# Side-chain substitutions in a minibinder against a Roadblock/LAMTOR2 domain-containing protein

A serine stands out at this site on the target, a Roadblock/LAMTOR2 domain-containing protein: its hydroxyl group sits on a helical face made largely of alanines and branched hydrophobic residues. Leucines and aspartates from nearby strands and loops extend the surface.

Target sequence: MSAPALDPAGLNLAPLLDVRGVQRAGVVDGNGQILNMVGSGATDPTIVAAARAVLQSLQAATDSPTWHDLLLDLDSGPLLLTPCGEGMLLVRFDEVPSLGRVRLGVRRVLAQAAGE

The binder is a helical miniprotein of 94 residues that meets the target with its second and third helices.

Starting sequence: SEAEELIEEILRRFRRFAKRRIKEAEEAEDEEEIEELVKEFKKVFVKTFKRLKKLYEEAGFSPEEAEQMAQSAIAKYYVRFMMAVEKIRKKMKQ

Here is the predicted structure of the unmutated complex.
Amino acid sequence: MSAPALDPAGLNLAPLLDVRGVQRAGVVDGNGQILNMVGSGATDPTIVAAARAVLQSLQAATDSPTWHDLLLDLDSGPLLLTPCGEGMLLVRFDEVPSLGRVRLGVRRVLAQAAGE
Amino acid sequence: SEAEELIEEILRRFRRFAKRRIKEAEEAEDEEEIEELVKEFKKVFVKTFKRLKKLYEEAGFSPEEAEQMAQSAIAKYYVRFMMAVEKIRKKMKQ
């Protein structure tokens, strides 16, 4: 018996919109396909593809199949990437100083999914 | 400190490298040129990441903190580079 694997398809993203500063959130599977989105606008597939390439390079550099979250401070605004099963959760928010609050919200959403 | 000064120099050099390679990707004329640019960018990125992580560890950060700091310092440039690559690849298919 192992800890339950987190299923990105079952993740409830709506509570992230209650976090002050969060503009949108999306979740993609291990193949980079967008499974769900909440908030304003659309998640740009180009950013998803680029982020996956960068993560693959980082995992190879550390010889690690796992990764921690990744903050991208893009000209279009900050984007937080967090592992979610074999996929990832993407959260776009207003400004870098909000990161702590956003991380807490992400942790809560992931913990709820794991406990349900 | 000496580690902090070296970190700033590494970051300055990487930013210049990244800006140049992003521009070269935007101006690339064929897929072979793009593939060479991607290979070079990845190599320099991985080398820079490892150097930064080691220097942050020497500055007193835990391995996990150092990894996050190194990633946060340079990952956005690699994302920008790969977005430029994707854009030009789409133009080449038209």

All structures and effects described here are computed rather than measured, with each effect resting on how a structure prediction model rates the interface. Each trial alters the working design, meaning the best binder so far, and is compared with it.

## 1. K to F at position 42

The substitution of K to F at position 42, in the binder's second helix, is predicted to be deleterious. Both side chains lie against target S57, so the ring finds no new partner, and a new hydrogen bond from binder K90 to target T46 does not compensate. A flexible, polar side chain may suit the serine's surroundings better. K42 stays.

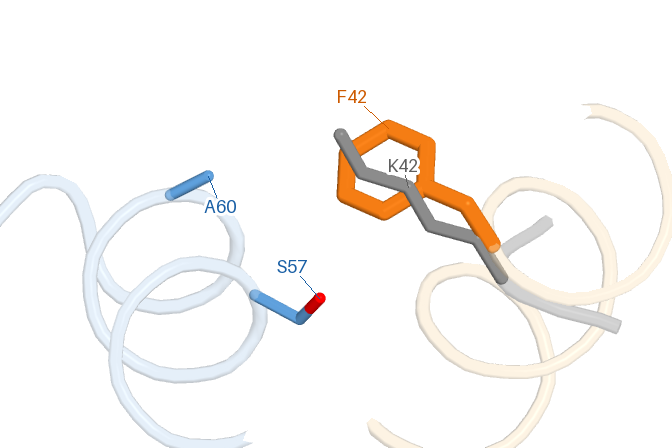
K to F at position 42 beside target S57 and A60, with the old side chain in gray, the new one in orange and target residues in blue. In every panel, a dashed line is a polar contact in that particular model; the text follows the consensus of the predictions, so the two can differ.

## 2. V to F at position 79 and M to L at position 83

With V to F at position 79 and M to L at position 83, both in the third helix, predicted affinity is higher. V79 touches target V54 and L72, whereas F79 spreads across I47, A50, A51, L72 and L74. L83 keeps the methionine's partners, target T46 and I47. The ring plausibly fills hydrophobic space between the target's helix and its neighboring leucines, although the trial does not separate the two substitutions. Both are carried forward.

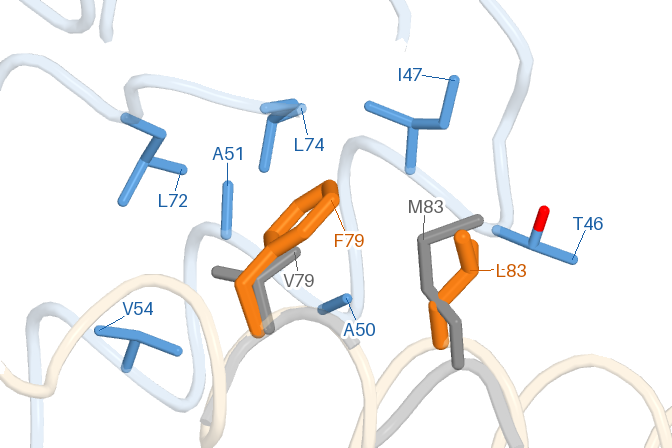
V to F at position 79 and M to L at position 83, with target T46, I47, A50, A51, V54, L72 and L74.

## 3. F to Y at position 45

Changing F to Y at position 45, in the second helix, gives a design predicted to bind far worse. F45 rests on target S57 and L58, but the tyrosine holds no stable contact. Binder F49, K50 and E86 also lose their packing with target L58, A61 and T46, respectively. The added hydroxyl may be hard to bury here, forcing the helices to shift. F45 is retained.

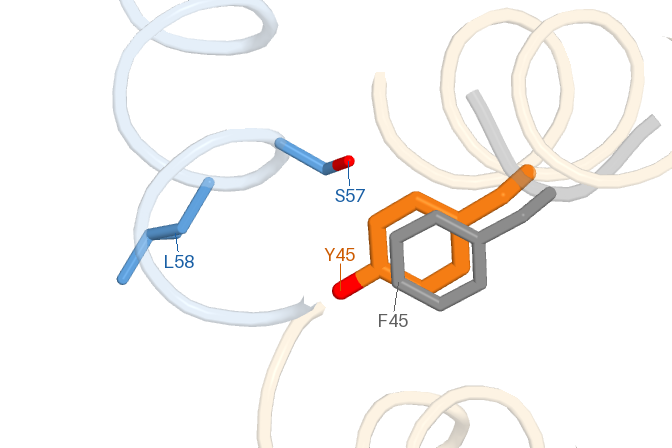
F to Y at position 45, with target S57 and L58.

## 4. Y to N at position 78

In the third helix, Y to N at position 78 is predicted to be beneficial. Like tyrosine, asparagine touches target V54 and hydrogen-bonds to S57, but it no longer presses against the serine. Binder K50 gains a salt bridge to target D63, and binder F79 reaches target V54. A smaller polar residue may let the surfaces settle closer together. N78 joins the working design.

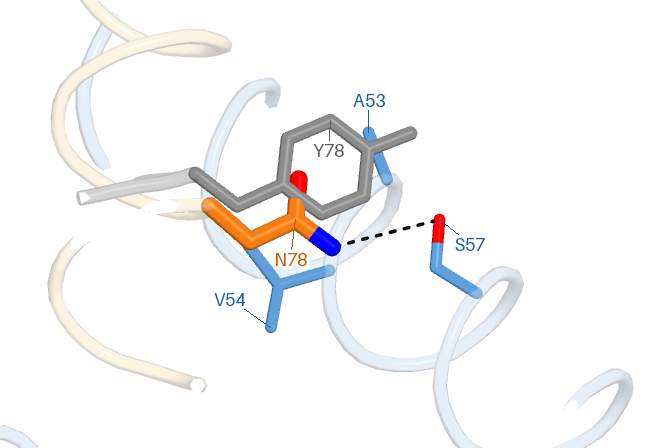
Y to N at position 78, with target A53, V54 and S57.

## 5. E to M at position 67

The substitution of E to M at position 67, early in the third helix, is predicted to be neutral. The glutamate leans on target T62, while the methionine only grazes it. This suggests that neither the charge nor this contact contributes much. The working design keeps E67.

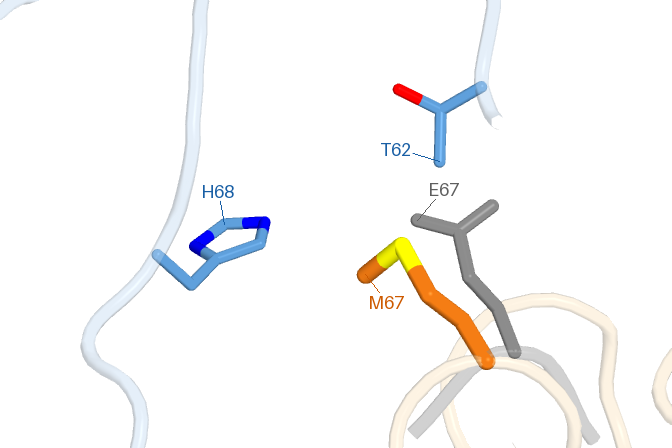
E to M at position 67, with target T62 and H68.

## 6. N to W at position 78

Predicted affinity is much lower with N to W at position 78. Tryptophan covers target V54 and S57 but lacks the hydrogen bond to the serine. Binder A75 gains contact with target L70, while binder F45 parts from target S57, binder F49 parts from target A61, and the salt bridge to target D63 opens. The bulky indole may push the second helix out of place. N78 stays.

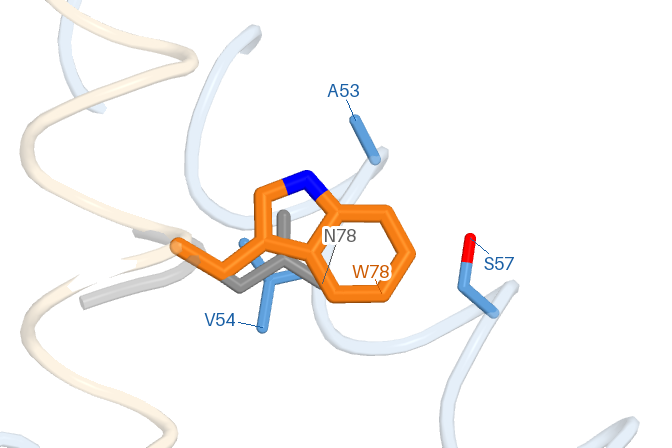
N to W at position 78, with target A53, V54 and S57.

## 7. P to K at position 63 and M to Y at position 82

Together, P to K at position 63 and M to Y at position 82, both in the third helix, are predicted to be deleterious. Position 63 has no lasting contact with the target in either form. Y82 adds target V54 to the methionine's partners, A50 and A53, and binder K76 gains a salt bridge to target D75. These gains do not explain the decline, which cannot be assigned to either substitution. Neither is kept.

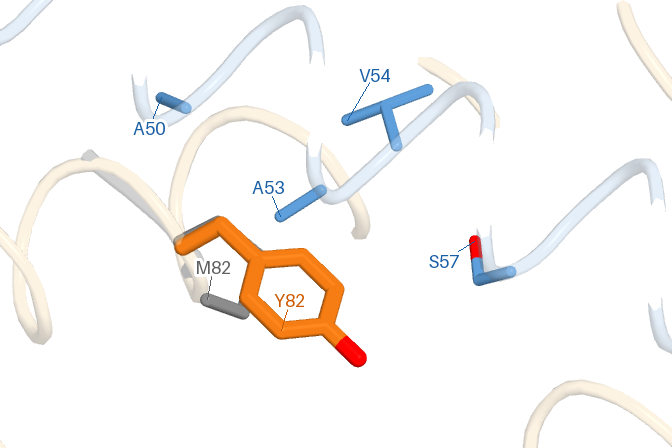
M to Y at position 82, with target A50, A53, V54 and S57.

## 8. N to I at position 78

A design with N to I at position 78 is predicted to bind far worse. Isoleucine touches target V54 and L58, but its side chain cannot hydrogen-bond to S57. Binder F49 loses target L58, and binder K50 loses target A61 and D63, while binder E64 and A75 pick up target H68 and L70, respectively. Since isoleucine is much smaller than tryptophan, polarity or shape probably matters here as well as size. N78 is retained.

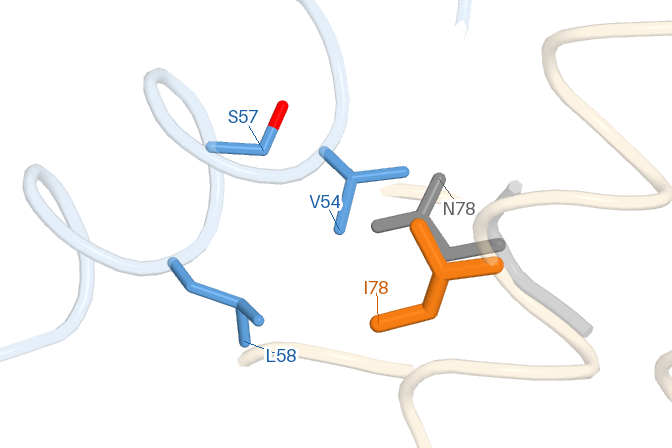
N to I at position 78, with target V54, S57 and L58.

## 9. F to T at position 49

In the second helix, F to T at position 49 is predicted to be strongly deleterious. The phenyl ring spans target L58, A61 and T62, whereas threonine reaches only A61. The salt bridge to target D63 and the hydrogen bond to target S57 disappear, as does the contact of binder Q71 with target L70. A large nonpolar side chain here appears to seat the surrounding interface. F49 stays.

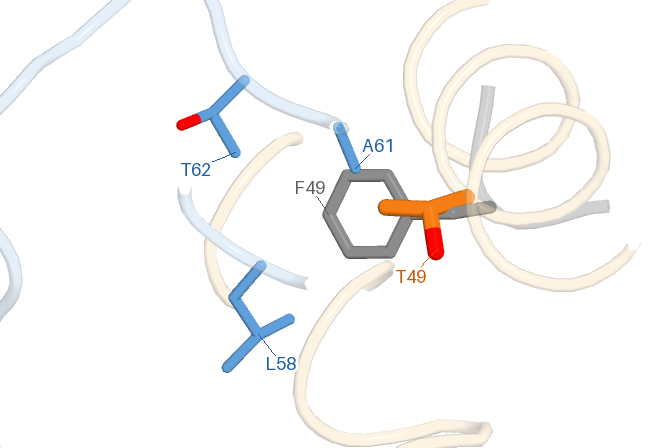
F to T at position 49, with target L58, A61 and T62.

## 10. K to R at position 50

Predicted affinity is essentially unchanged by K to R at position 50, in the second helix. Arginine preserves the contact with target A61 and the salt bridge to D63, and adds hydrogen bonds to the target backbone at A60 and A61. Meanwhile, binder N78 loses its hydrogen bond to target S57, so gains and losses may cancel. The working design keeps K50.

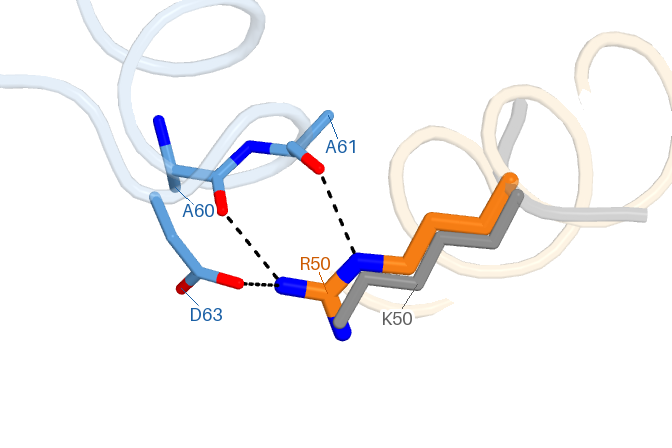
K to R at position 50, with target A60, A61 and D63.

## 11. L to A at position 11 and M to Y at position 82

Combining L to A at position 11, in the first helix, with M to Y at position 82 lowers predicted affinity. Neither residue at position 11 engages the target steadily. Y82 again adds target V54, and binder K76 again pairs with target D75, but binder F45 loses target L58 and binder K50 loses target A61 and D63. The shared decline with trial 7 casts suspicion on the tyrosine, though neither trial tests it alone. Both substitutions are dropped.

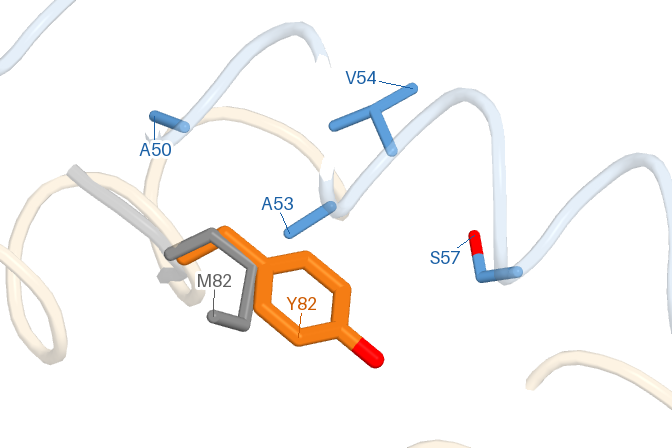
M to Y at position 82, shown against target A50, A53, V54 and S57.

## 12. E to Q at position 67

Changing E to Q at position 67 is predicted to be neutral. Glutamine sits against target T62 as glutamate does, again suggesting that the charge is dispensable. The salt bridge from binder K50 to target D63 is lost without evident cost, so its loss alone is unlikely to explain the declines in other trials. E67 stays.

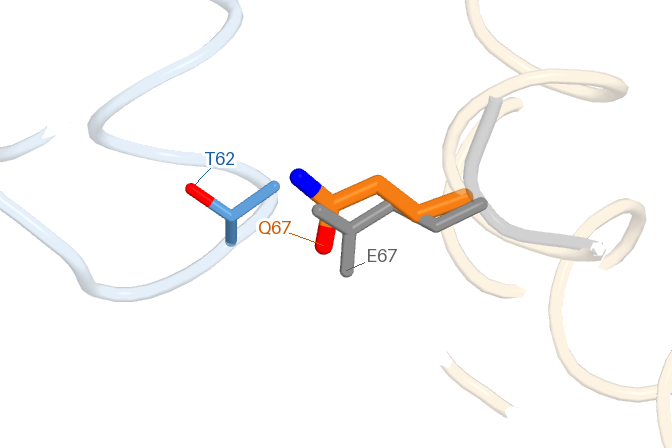
E to Q at position 67, with target T62.

## 13. F to I at position 79

With F to I at position 79, predicted affinity is far lower. In the working design, F79 occupies a pocket formed by target I47, A50, A51, V54, L72, L74 and L79. Isoleucine falls short of target I47, A51 and L79, and binder N78 loses its hydrogen bond to target S57. Hydrophobicity alone seems insufficient without the reach of the ring. F79 is retained.

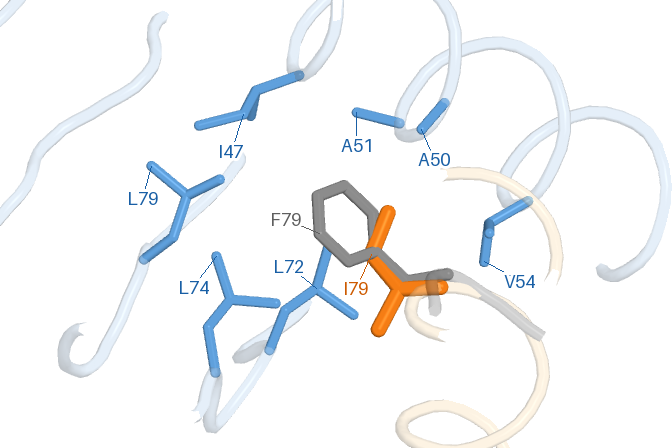
F to I at position 79, with target I47, A50, A51, V54, L72, L74 and L79.

## 14. A to M at position 59 and E to A at position 86

The pair of A to M at position 59, in the second helix, and E to A at position 86, in the third, is predicted to be neutral. Position 59 makes no persistent target contact before or after. A86 keeps target T46 but gives up A49, while binder K87 comes to rest on target T46. This end of the interface appears tolerant, unless the two effects offset each other. Neither substitution is carried forward.

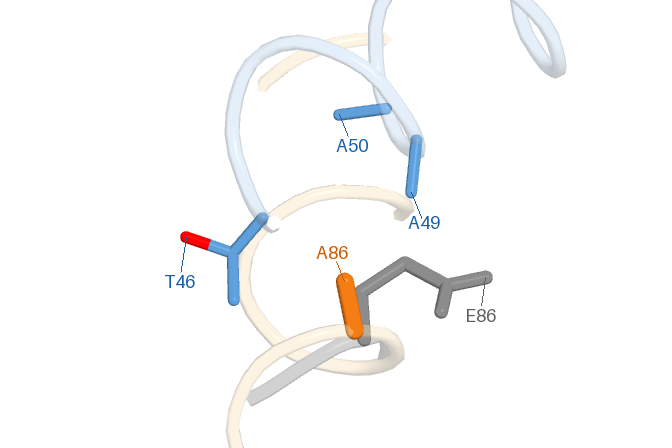
E to A at position 86, with target T46, A49 and A50.

## 15. K to R at position 42 and K to F at position 50

A design carrying K to R at position 42 and K to F at position 50 is predicted to bind much worse. R42 hydrogen-bonds to target S57, where lysine simply rests against it. F50 still touches target A61 but cannot form the salt bridge to D63, and contact with target L70 passes from binder Q71 to A75. A nonpolar ring may be poorly suited beside the aspartate, but the arginine could also be responsible. Both lysines stay.

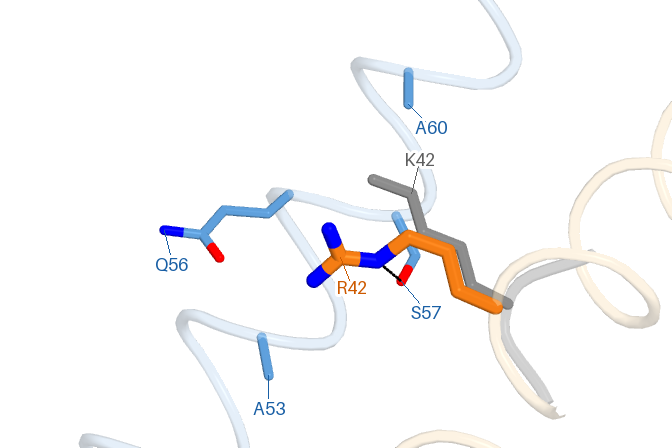
K to R at position 42, with target A53, Q56, S57 and A60.

## 16. F to D at position 79

The substitution of F to D at position 79 is predicted to be strongly deleterious. The variant cannot be placed reliably on the target, so its contacts are unknown. Aspartate would leave much of the ring's hydrophobic pocket empty and bring a charge among nonpolar residues, which probably accounts for the result. F79 is retained.

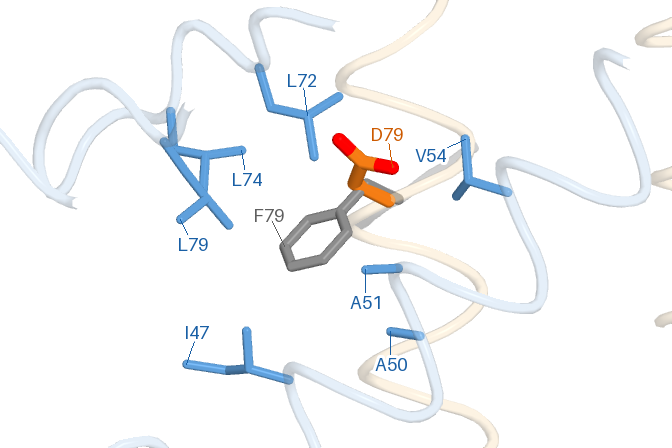
F to D at position 79, overlaid on the working design's pose, with target I47, A50, A51, V54, L72, L74 and L79.

## 17. K to I at position 76

Predicted affinity is much lower after K to I at position 76, in the third helix. The lysine only brushes target L72, D73 and L74, whereas isoleucine settles onto L72. Binder Q71 gains a hydrogen bond to the backbone of target D69 and binder A75 meets target L70, but binder R80 loses its salt bridge to target D75. Positive charge near the target's aspartates may be worth more than the added packing. K76 stays.

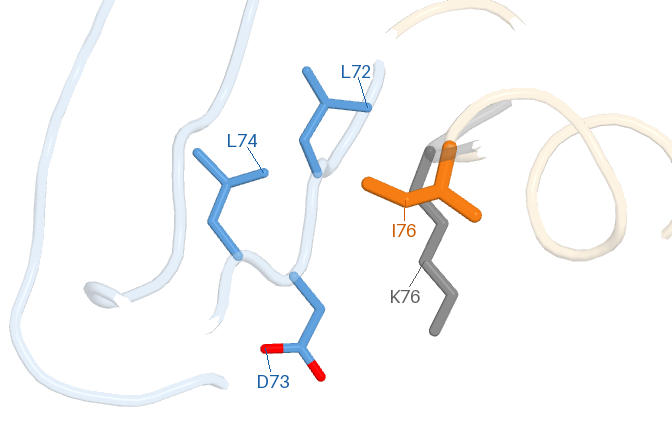
K to I at position 76, with target L72, D73 and L74.

## 18. V to I at position 46

In the second helix, V to I at position 46 leaves predicted affinity about the same. Valine touches target A60 and A61, while isoleucine touches only A61, and binder N78 loses its hydrogen bond to target S57. The extra carbon seems to offer nothing against these alanines, and, as in trial 10, that hydrogen bond does not appear indispensable. The working design keeps V46.

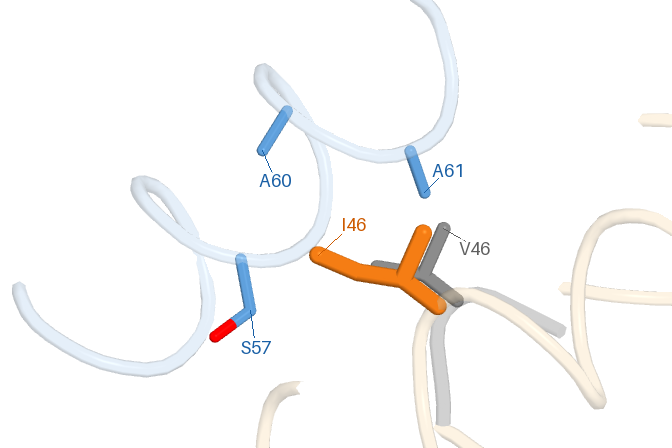
V to I at position 46, with target S57, A60 and A61.

## 19. F to L at position 49 and M to A at position 82

Together, F to L at position 49 and M to A at position 82 are predicted to be deleterious. L49 keeps target L58 and A61 but loses T62, and A82 keeps target A50 but loses A53. Binder E67 also leaves target T62, and the salt bridge to target D63 opens. Both smaller side chains cover less of the target helix, and either or both may cause the decline. Neither is kept.

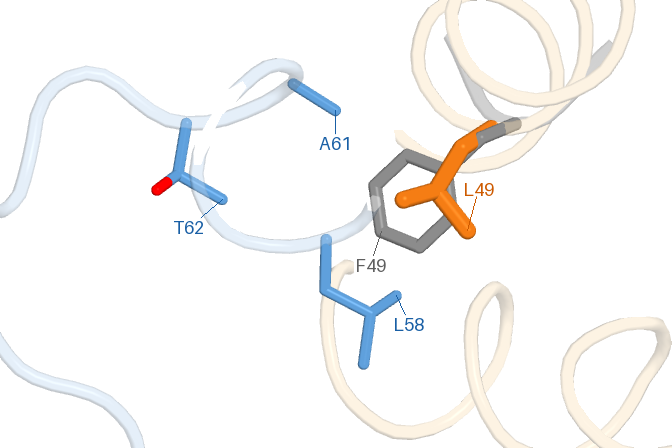
F to L at position 49, with target L58, A61 and T62.

## The final design and what the target favors

The best design overall is the one from trial 4, which carries Y to N at position 78, V to F at position 79 and M to L at position 83. It is predicted to bind far better than the starting design, and its interface is modelled with confidence.

Final sequence: SEAEELIEEILRRFRRFAKRRIKEAEEAEDEEEIEELVKEFKKVFVKTFKRLKKLYEEAGFSPEEAEQMAQSAIAKYNFRFMLAVEKIRKKMKQ

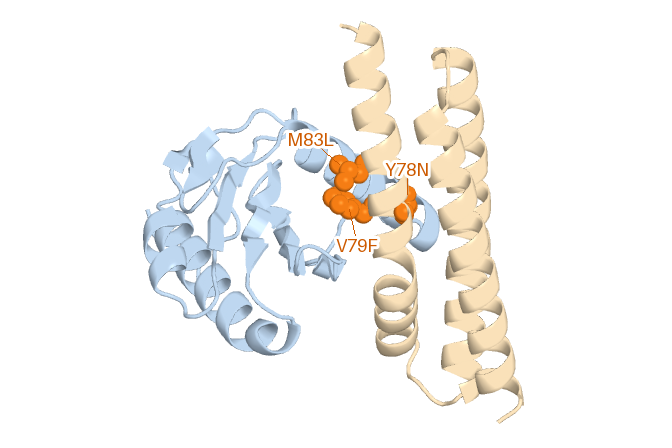
The final complex, with the target in pale blue, the binder in pale orange and the side chains that differ from the start as orange spheres.

The predictions favor an interface built around phenylalanines. Binder F79 fills the pocket between the target helix and target L72, L74 and L79, while binder F45 and F49 cover the helix around target L58. At binder position 78, they favor a small polar residue that can hydrogen-bond to target S57, with asparagine ahead of tyrosine and far ahead of tryptophan or isoleucine. Binder M82 and L83 add medium-sized nonpolar side chains near target A50, although neither position is tested alone.

Around this core, the predictions favor positive charge facing the target's aspartates: K or R at binder position 50 near target D63, and binder K76 and R80 near target D73 and D75, with the case for R80 resting on contacts only. Binder positions 46, 67 and 86 tolerate the substitutions tried. The changes to avoid in the binder are a smaller or charged residue at position 79, a short polar one at 49, an added hydroxyl at 45, a hydrophobic replacement for lysine at 42 or 76, and possibly tyrosine at 82.